The target was a glutaredoxin domain-containing protein from the Terrabacteria group: MSMFSTLSPYGRLSAPPVVPVVVYGRRWCGLTQMVRRYLDRNGIPYEYVDLDAHPEARSRLAWMTGGRVYNPVVYVGGEVLVQPTIGELQWALSRSGQR

The starting binder was a nanobody: QVQLVESGGGLVQPGGSLRLSCAASGFTDPDEILNGIGWFRQAPGQGLEAVAAIRAIDGRTYYADSVKGRFTISRDNSKNTLYLQMNSLRAEDTAVYYCAALFRYRSSPRLFRIYWGQGTLVTVSS

Computed backbone of the complex, before any changes:
């Protein structure tokens, strides 16, 4: 089992786990990497799901976005962002990170 | 604020049946338009899997291949309740099951809001 899969676990304790920032996207998608770079530069922890390595996640994304699979889709504290601008990403982060 | 409360989980033997319920309330934000509602599950040590869902616009259903023919999703709009009938249960169906509702923002069509229930544990064991 890879160390990567153990680096993003959430505990099953007395409360629901805190849902992290999750970035779904293909590795070779420029917009996906722009989002990841922004998160990295700002020290924001996130899980990355490579859609080429995890094709089963495409079904989840299709449901979450109303039927189409886009790159990237970013999950932030209950917000689901489809191909967000940096401004939209900042908005969603401020809602989740400051609460 | 939208709240989802699951019930109906428990311990059941292989081949058995359970019916999960999800009571929904708190639909007060006019900018949030229901887009879909469904069931997800997370088995120990695994990621979140979409199990079944209903699209709000036309009622079309989705099922994961692993549950087709065994699970049935249904909805009672008059009671704001979502159901998952689970038949012919197997050990691999053991998981925490979550109800989830996806809303789209009328004002920002690229943004969605998802609400989760607290989860209900289903254990399938001899």
């Amino acid at each position: 089992m890879s160390m990567f899969s153990t680096l993003s676990p959430y505990g099953r304790l007395s409360a629901p786990p805190v849902v992290p920032v999750v970035v779904y996207g293909r590795r070779w998608c420029g917009l996906t990497q722009m989002v990841r770079r922004y998160l990295d530069r700002n020290g924001i922890p996130y899980e990355y799901v490579d859609l080429d390595a995890h094709p089963e996640a495409r079904s989840r994304l299709a449901w979450m976005t109303g039927g189409r699979v886009y790159n990237p889709v970013v999950y932030v504290g209950g917000e689901v962002l489809v191909q967000p601008t940096i401004g939209e990403l900042q908005w969603a982060l401020s809602r989740s990170g400051q609460r | 604020q939208v709240q989802l409360v699951e019930s109906g989980g428990g311990l059941v033997q292989p081949g058995g049946s359970l019916r999960l319920s999800c009571a929904a309330s708190g639909f007060t934000d006019p900018d949030e338009i229901l887009n879909g509602i469904g069931w997800f599950r997370q088995a120990p040590g695994q990621g979140l899997e979409a199990v079944a869902a209903i699209r709000a616009i036309d009622g079309r259903t989705y099922y994961a291949d692993s549950v087709k023919g065994r699970f049935t999703i249904s909805r009672d709009n008059s009671k704001n309740t979502l159901y998952l009938q689970m038949n012919s249960l197997r050990a691999e169906d053991t998981a925490v099951y979550y109800c989830a509702a996806l809303f789209r923002y009328r004002s920002s069509p690229r943004l969605f809001r998802i609400y989760w229930g607290q989860g209900t544990l289903v254990t399938v064991s001899s």

The site joined a target strand, E79 to V82, to a helix bearing W63 and M64, with Y75 and W91 nearby. The binder's CDR3 loop paired with the strand and the preceding G78 through backbone hydrogen bonds. Residues are numbered sequentially along each chain, not by an antibody scheme. All structures and effects on binding were computed predictions, plausible perhaps, but unmeasured. Each mutant was made from and compared with the best design so far, the incumbent.

The first substitution, L102→N, replaced a CDR3 leucine that lay against target W63 and M64. The calculation was about indifferent, and the starting design stayed. Asparagine still touched W63 but hydrogen-bonded to the M64 backbone, so a polar contact may have offset the lost packing.

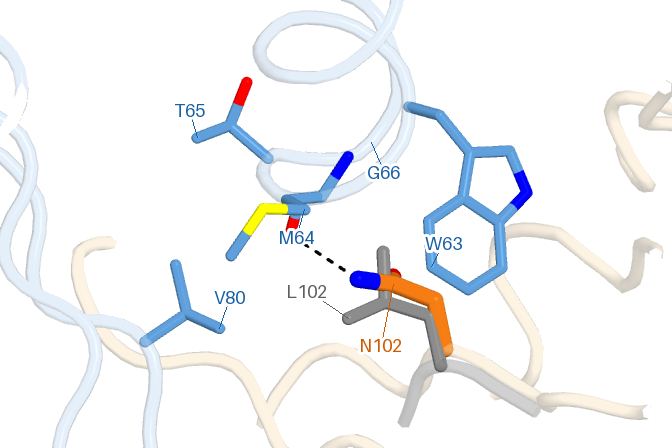
L102→N near target W63 and M64, with the old side chain gray, the new one orange and target residues blue. The close-ups each come from a single predicted structure, whose polar contacts are dashed; a bond that most other predictions lack is treated as absent in the text.

F112→W enlarged a CDR3 residue that touched target T65 and V82 and paired with the V80 backbone. The mutant was disfavored. It could not be placed reliably on the target, perhaps because the indole was too bulky for the space between helix and strand.

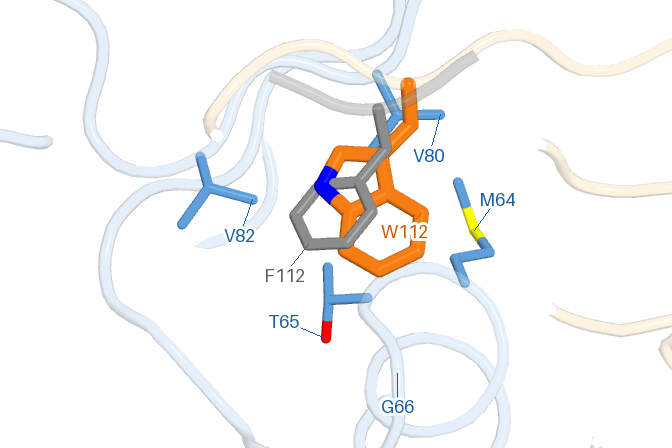
F112→W beside target T65, V80 and V82.

In G36→Y + A53→P + Y62→F + F112→Y, the old G36 and Y62 had grazed target W63 and S59 respectively, A53 had rested on W63, and F112 on T65 and V82. The combination was neither favored nor disfavored, and was set aside. Y36 and P53 met target W63, Y112 lay on V80 and V82, and F62 found no lasting partner. Individual gains and losses may have cancelled.

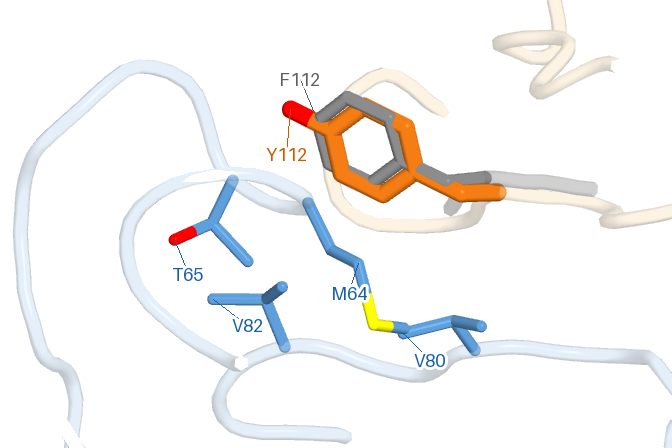
F112→Y beside target M64, T65, V80 and V82.

I37→V shortened a CDR1 side chain that only brushed target W63. The calculation showed no real preference, so isoleucine stayed. Valine was just as peripheral, which probably explained the result, although binder F112 picked up a contact with target G66.

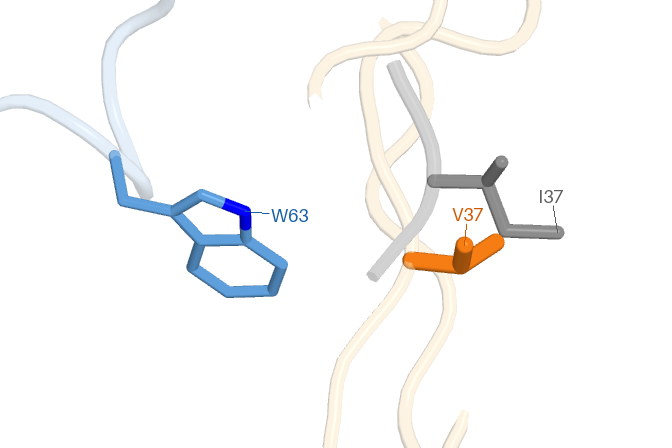
I37→V near target W63.

L111→R changed a CDR3 leucine resting on target L81 and W91. The calculation favored this mutant, which became the incumbent. Arginine kept both contacts and added a salt bridge to target E79. Its long hydrocarbon stem apparently did the work of leucine while its charged tip reached the neighboring acid.

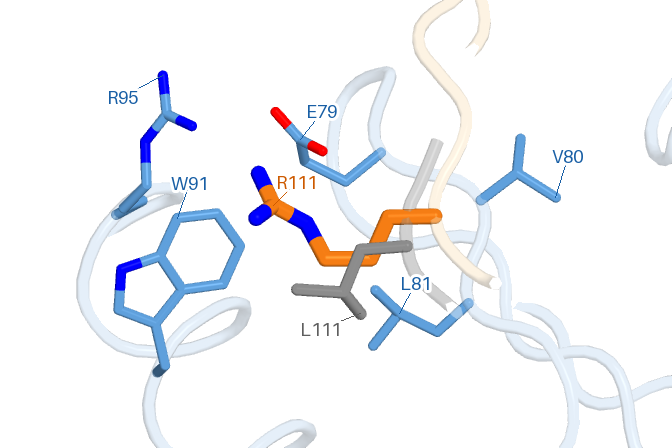
L111→R among target E79, L81 and W91.

I114→H replaced a CDR3 residue that, in this incumbent, touched target Y10, Y75 and V80. It was disfavored. The binder shifted, and histidine kept V80 and the backbone bond to target G78 but traded both tyrosines for M64. A polar ring was probably a poorer match for this largely nonpolar patch.

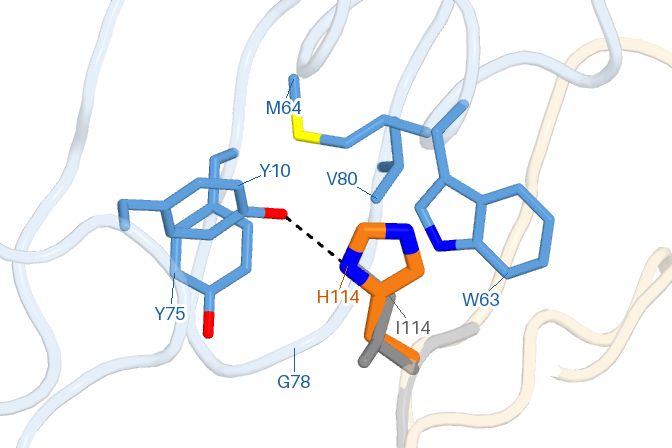
I114→H among target Y10, M64, Y75 and V80.

Y62→R + A100→N + L102→P + R113→T altered two marginal residues, along with L102, which touched target W63 and M64, and R113, which engaged target G77 and G78 and formed a salt bridge with E79. The calculation disfavored the set. In a shifted pose, R62 reached target W63, N100 had no steady partner, P102 kept only M64, and T113 scarcely met the target. Binder Y105 also lost target E79. The thinner contact around that acid may have mattered, but no single substitution could be blamed.

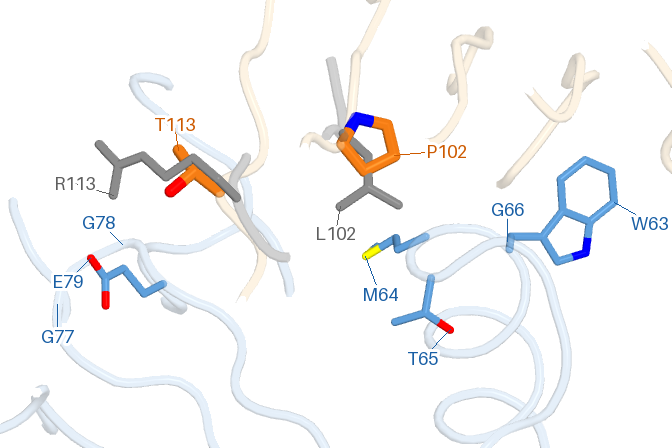
R113→T and L102→P with target W63, M64, G78 and E79.

F112→H changed the ring that lay against target T65, V80 and V82. This mutant was strongly disfavored. Histidine preserved the backbone pairing, but the V82 contact disappeared and the binder moved, suggesting that a smaller, more polar ring filled this space poorly.

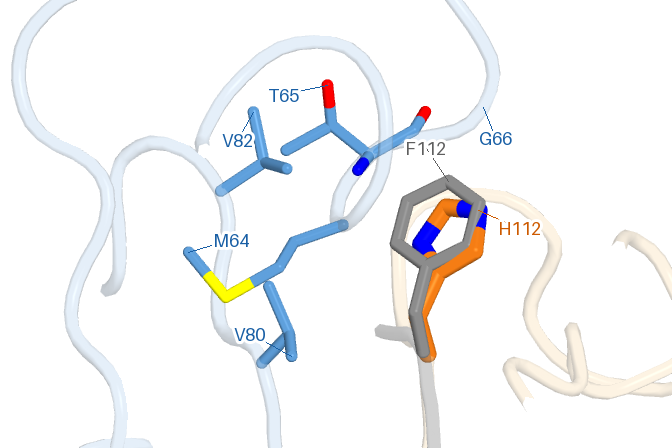
F112→H beside target T65, V80 and V82.

R111→A cut back the arginine that spanned target E79, L81 and W91. The calculation disfavored it by a wide margin. Alanine merely skimmed V80 and L81, the pose changed, and binder R110 lost a hydrogen bond to the target V82 backbone. A long side chain here seemed to brace the adjoining loop as well as supply contacts.

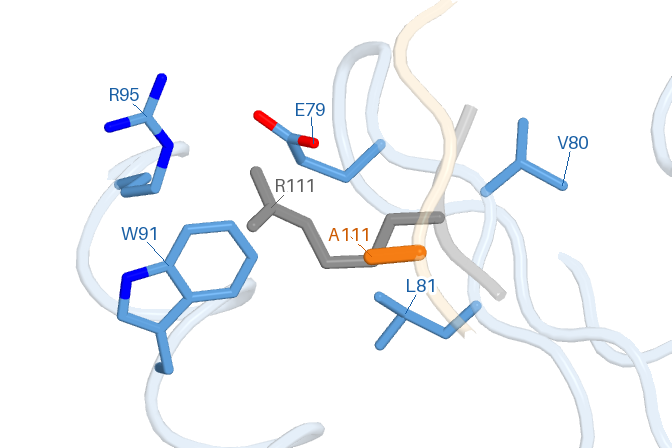
R111→A among target E79, L81 and W91.

R113→H replaced the arginine that bonded to the target G77 backbone, lay on G78 and paired with E79. It was disfavored. Histidine touched G78 and hydrogen-bonded to E79, but the G77 bond and salt bridge were gone, and in the altered pose binder W116 met target A15. The shorter side chain presumably lacked arginine's reach.

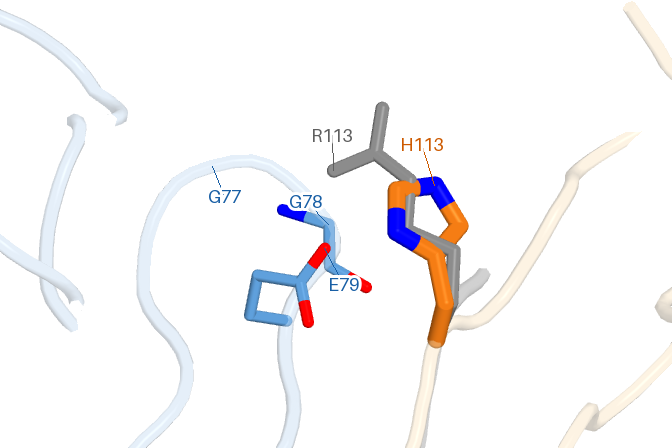
R113→H beside target G77, G78 and E79.

I37→L moved a branch point in the CDR1 residue at the fringe of target W63. The calculation strongly favored it, and L37 joined R111 in the incumbent. Leucine itself made no steady target contact, but the binder settled differently: its R55 and R60 formed hydrogen bonds with target W63, and framework L48 reached target P17. The effect was probably indirect, perhaps through repacking within the nanobody that valine had not caused.

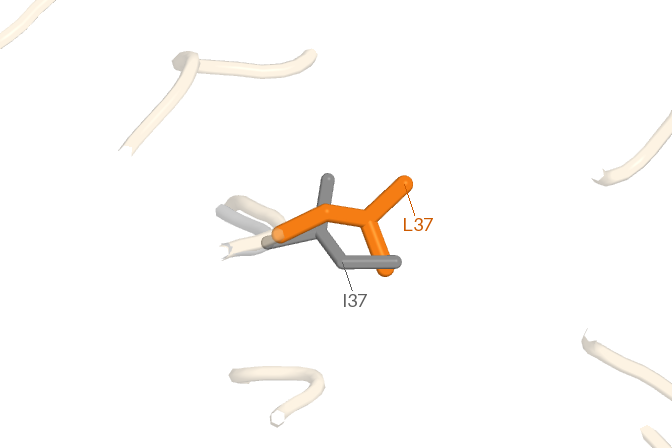
I37→L, with the old binder laid onto the new pose.

Next came N35→I + I57→S + R60→A + F112→Y. Binder N35 had bonded to the target M64 backbone, I57 had no stable partner, the backbone of R60 had bonded to target W63, and F112 had touched M64, V80 and V82. The mutant was favored, and all four substitutions were carried forward. A60 and Y112 kept their predecessors' contacts, I35 only grazed M64, and S57 stayed free. Binder R113 exchanged its salt bridge for a bond to the target G78 backbone. These contacts did not reveal which substitution helped.

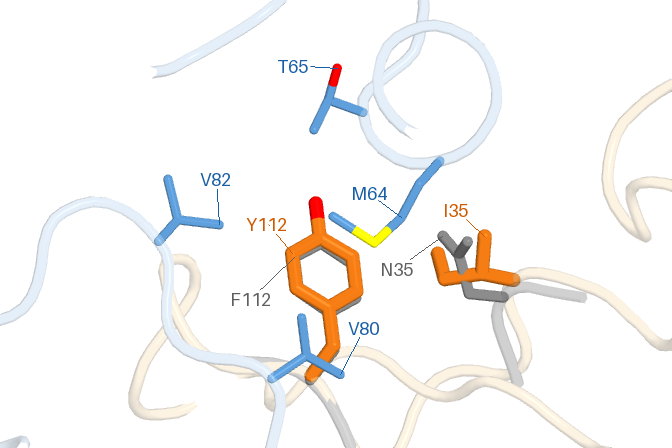
F112→Y and N35→I with target M64, T65, V80 and V82.

A60→K lengthened a CDR2 residue whose backbone bonded to target W63. The calculation disfavored it. Lysine held no steady contact, and binder R55 lost its own bond to W63, while R113 regained the salt bridge to target E79 in place of its G78 bond. Since arginine had earlier supported the W63 bond from position 60, length and charge alone did not explain the result.

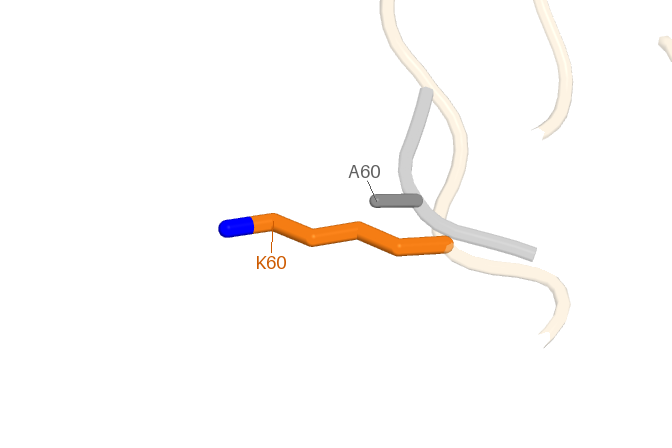
A60→K, with no target residue close enough to be drawn.

Y112→E put an acid where tyrosine had touched target M64, V80 and V82. It was heavily disfavored. Glutamate lay on T65 and V80, and although binder F40 and L102 gained target W63, R55 lost it and L48 left target P17. Placing a charge among nonpolar side chains was probably costly.

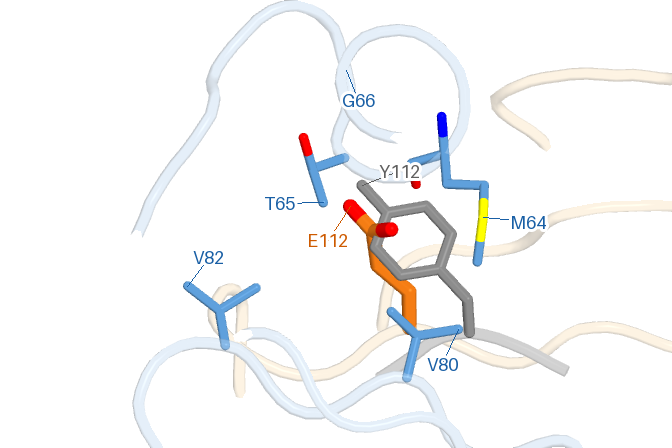
Y112→E beside target M64, T65, V80 and V82.

In R55→K + T61→E + Y62→F + R113→G, the original R55 had held target W63, T61 had brushed it, Y62 had rested on target R60, and R113 had bonded to the backbones of target G77 and G78. The calculation strongly disfavored the mutant. No reliable pose emerged, possibly because contacts with the helix and the glycine loop were disturbed together.

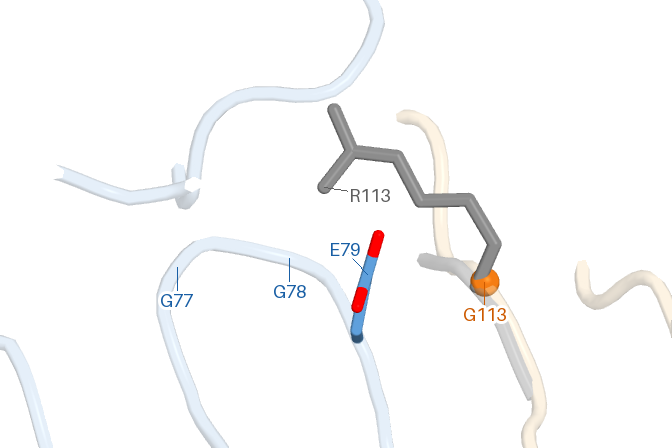
R113→G beside target G77, G78 and E79.

Y112→F removed only the hydroxyl from the ring that met target M64, V80 and V82. This reversion was strongly disfavored. Phenylalanine touched T65 instead of M64, binder R55 released target W63 as L102 met it, and R113 lost its bond to target G78. The comparison isolated the hydroxyl as important in this incumbent. It had no evident hydrogen-bond partner on the target, so it may have acted by positioning the ring.

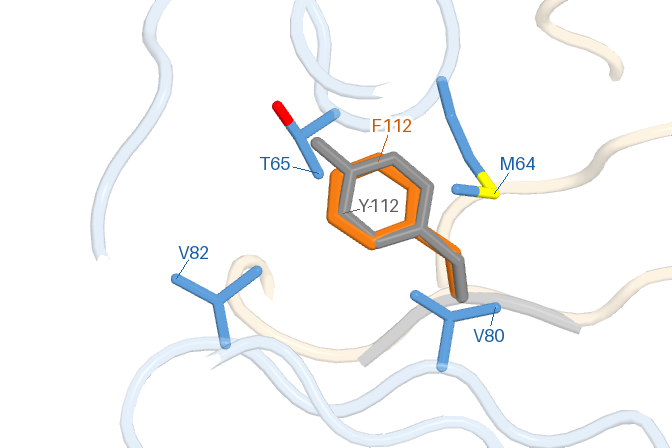
Y112→F beside target M64, T65, V80 and V82.

A53→L + I54→T + R111→G + Y112→R changed two CDR2 residues at or near target W63, the arginine on target L81 and W91, and the tyrosine between helix and strand. The calculation disfavored it sharply. L53 and T54 both engaged W63, and R112 bonded to the target T65 backbone, but R112 lacked the M64 and V82 contacts and G111 hardly touched anything. Losses at 111 and 112 were a likely cause, given the single mutants, though neither was isolated here.

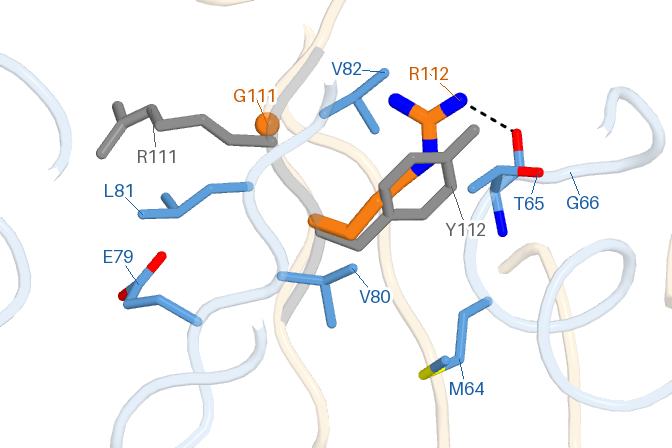
Y112→R and R111→G with target M64, T65, V80, L81 and V82.

Y112→L substituted an aliphatic side chain for the ring on target M64, V80 and V82. It was disfavored. Leucine retained only V80, with its backbone pairing, and binder R111 came near the like charge of target R95. Reduced packing probably contributed, although the contacts did not explain why leucine cost less than phenylalanine.

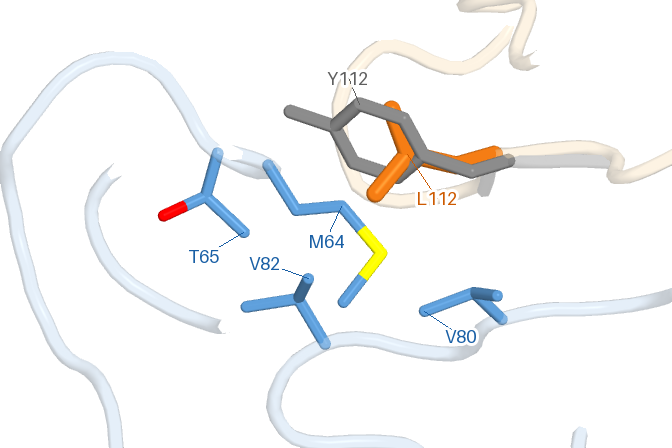
Y112→L beside target M64, V80 and V82.

The best design overall, strongly favored over the start by the calculation, carried N35→I + I37→L + I57→S + R60→A + L111→R + F112→Y: QVQLVESGGGLVQPGGSLRLSCAASGFTDPDEILIGLGWFRQAPGQGLEAVAAIRASDGATYYADSVKGRFTISRDNSKNTLYLQMNSLRAEDTAVYYCAALFRYRSSPRRYRIYWGQGTLVTVSS

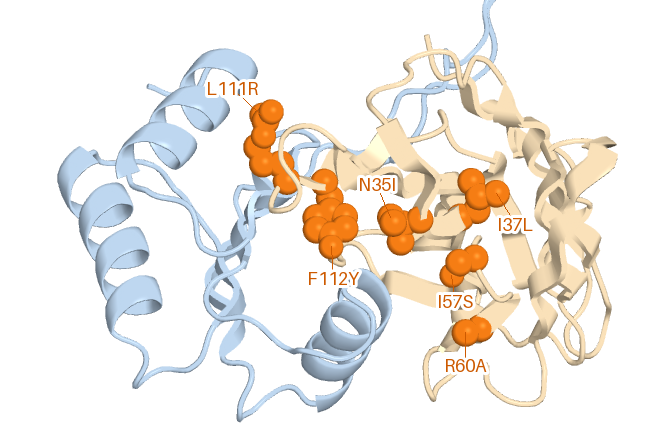
The final complex, with the target pale blue, the binder pale orange and side chains that differ from the start as orange spheres.

Against this target, the predictions favored a CDR3 whose backbone at 110, 112 and 114 paired with target V82, V80 and G78. Along it they preferred a long side chain at 111, best arginine, over target L81 and W91; tyrosine at 112, against target M64, V80 and V82; arginine at 113, reaching the target G77 and G78 backbones; and nonpolar isoleucine at 114, on target Y75 and V80. Neither of those arginines kept its salt bridge to target E79 in the confidently modelled final interface, where binder Y105 hydrogen-bonded to that acid and R110 paired with target E88.

Beyond the strand, the predictions favored leucine at 37 and the pose that came with it, in which binder R55 and the backbone at 60 held target W63. Framework L48, Y98, W116 and Q118 finally covered the target loop from S14 to V19. They disfavored shortening 111 or 113, histidine at 114, lysine at 60, and every replacement tried for Y112, even those that left its backbone pairing intact.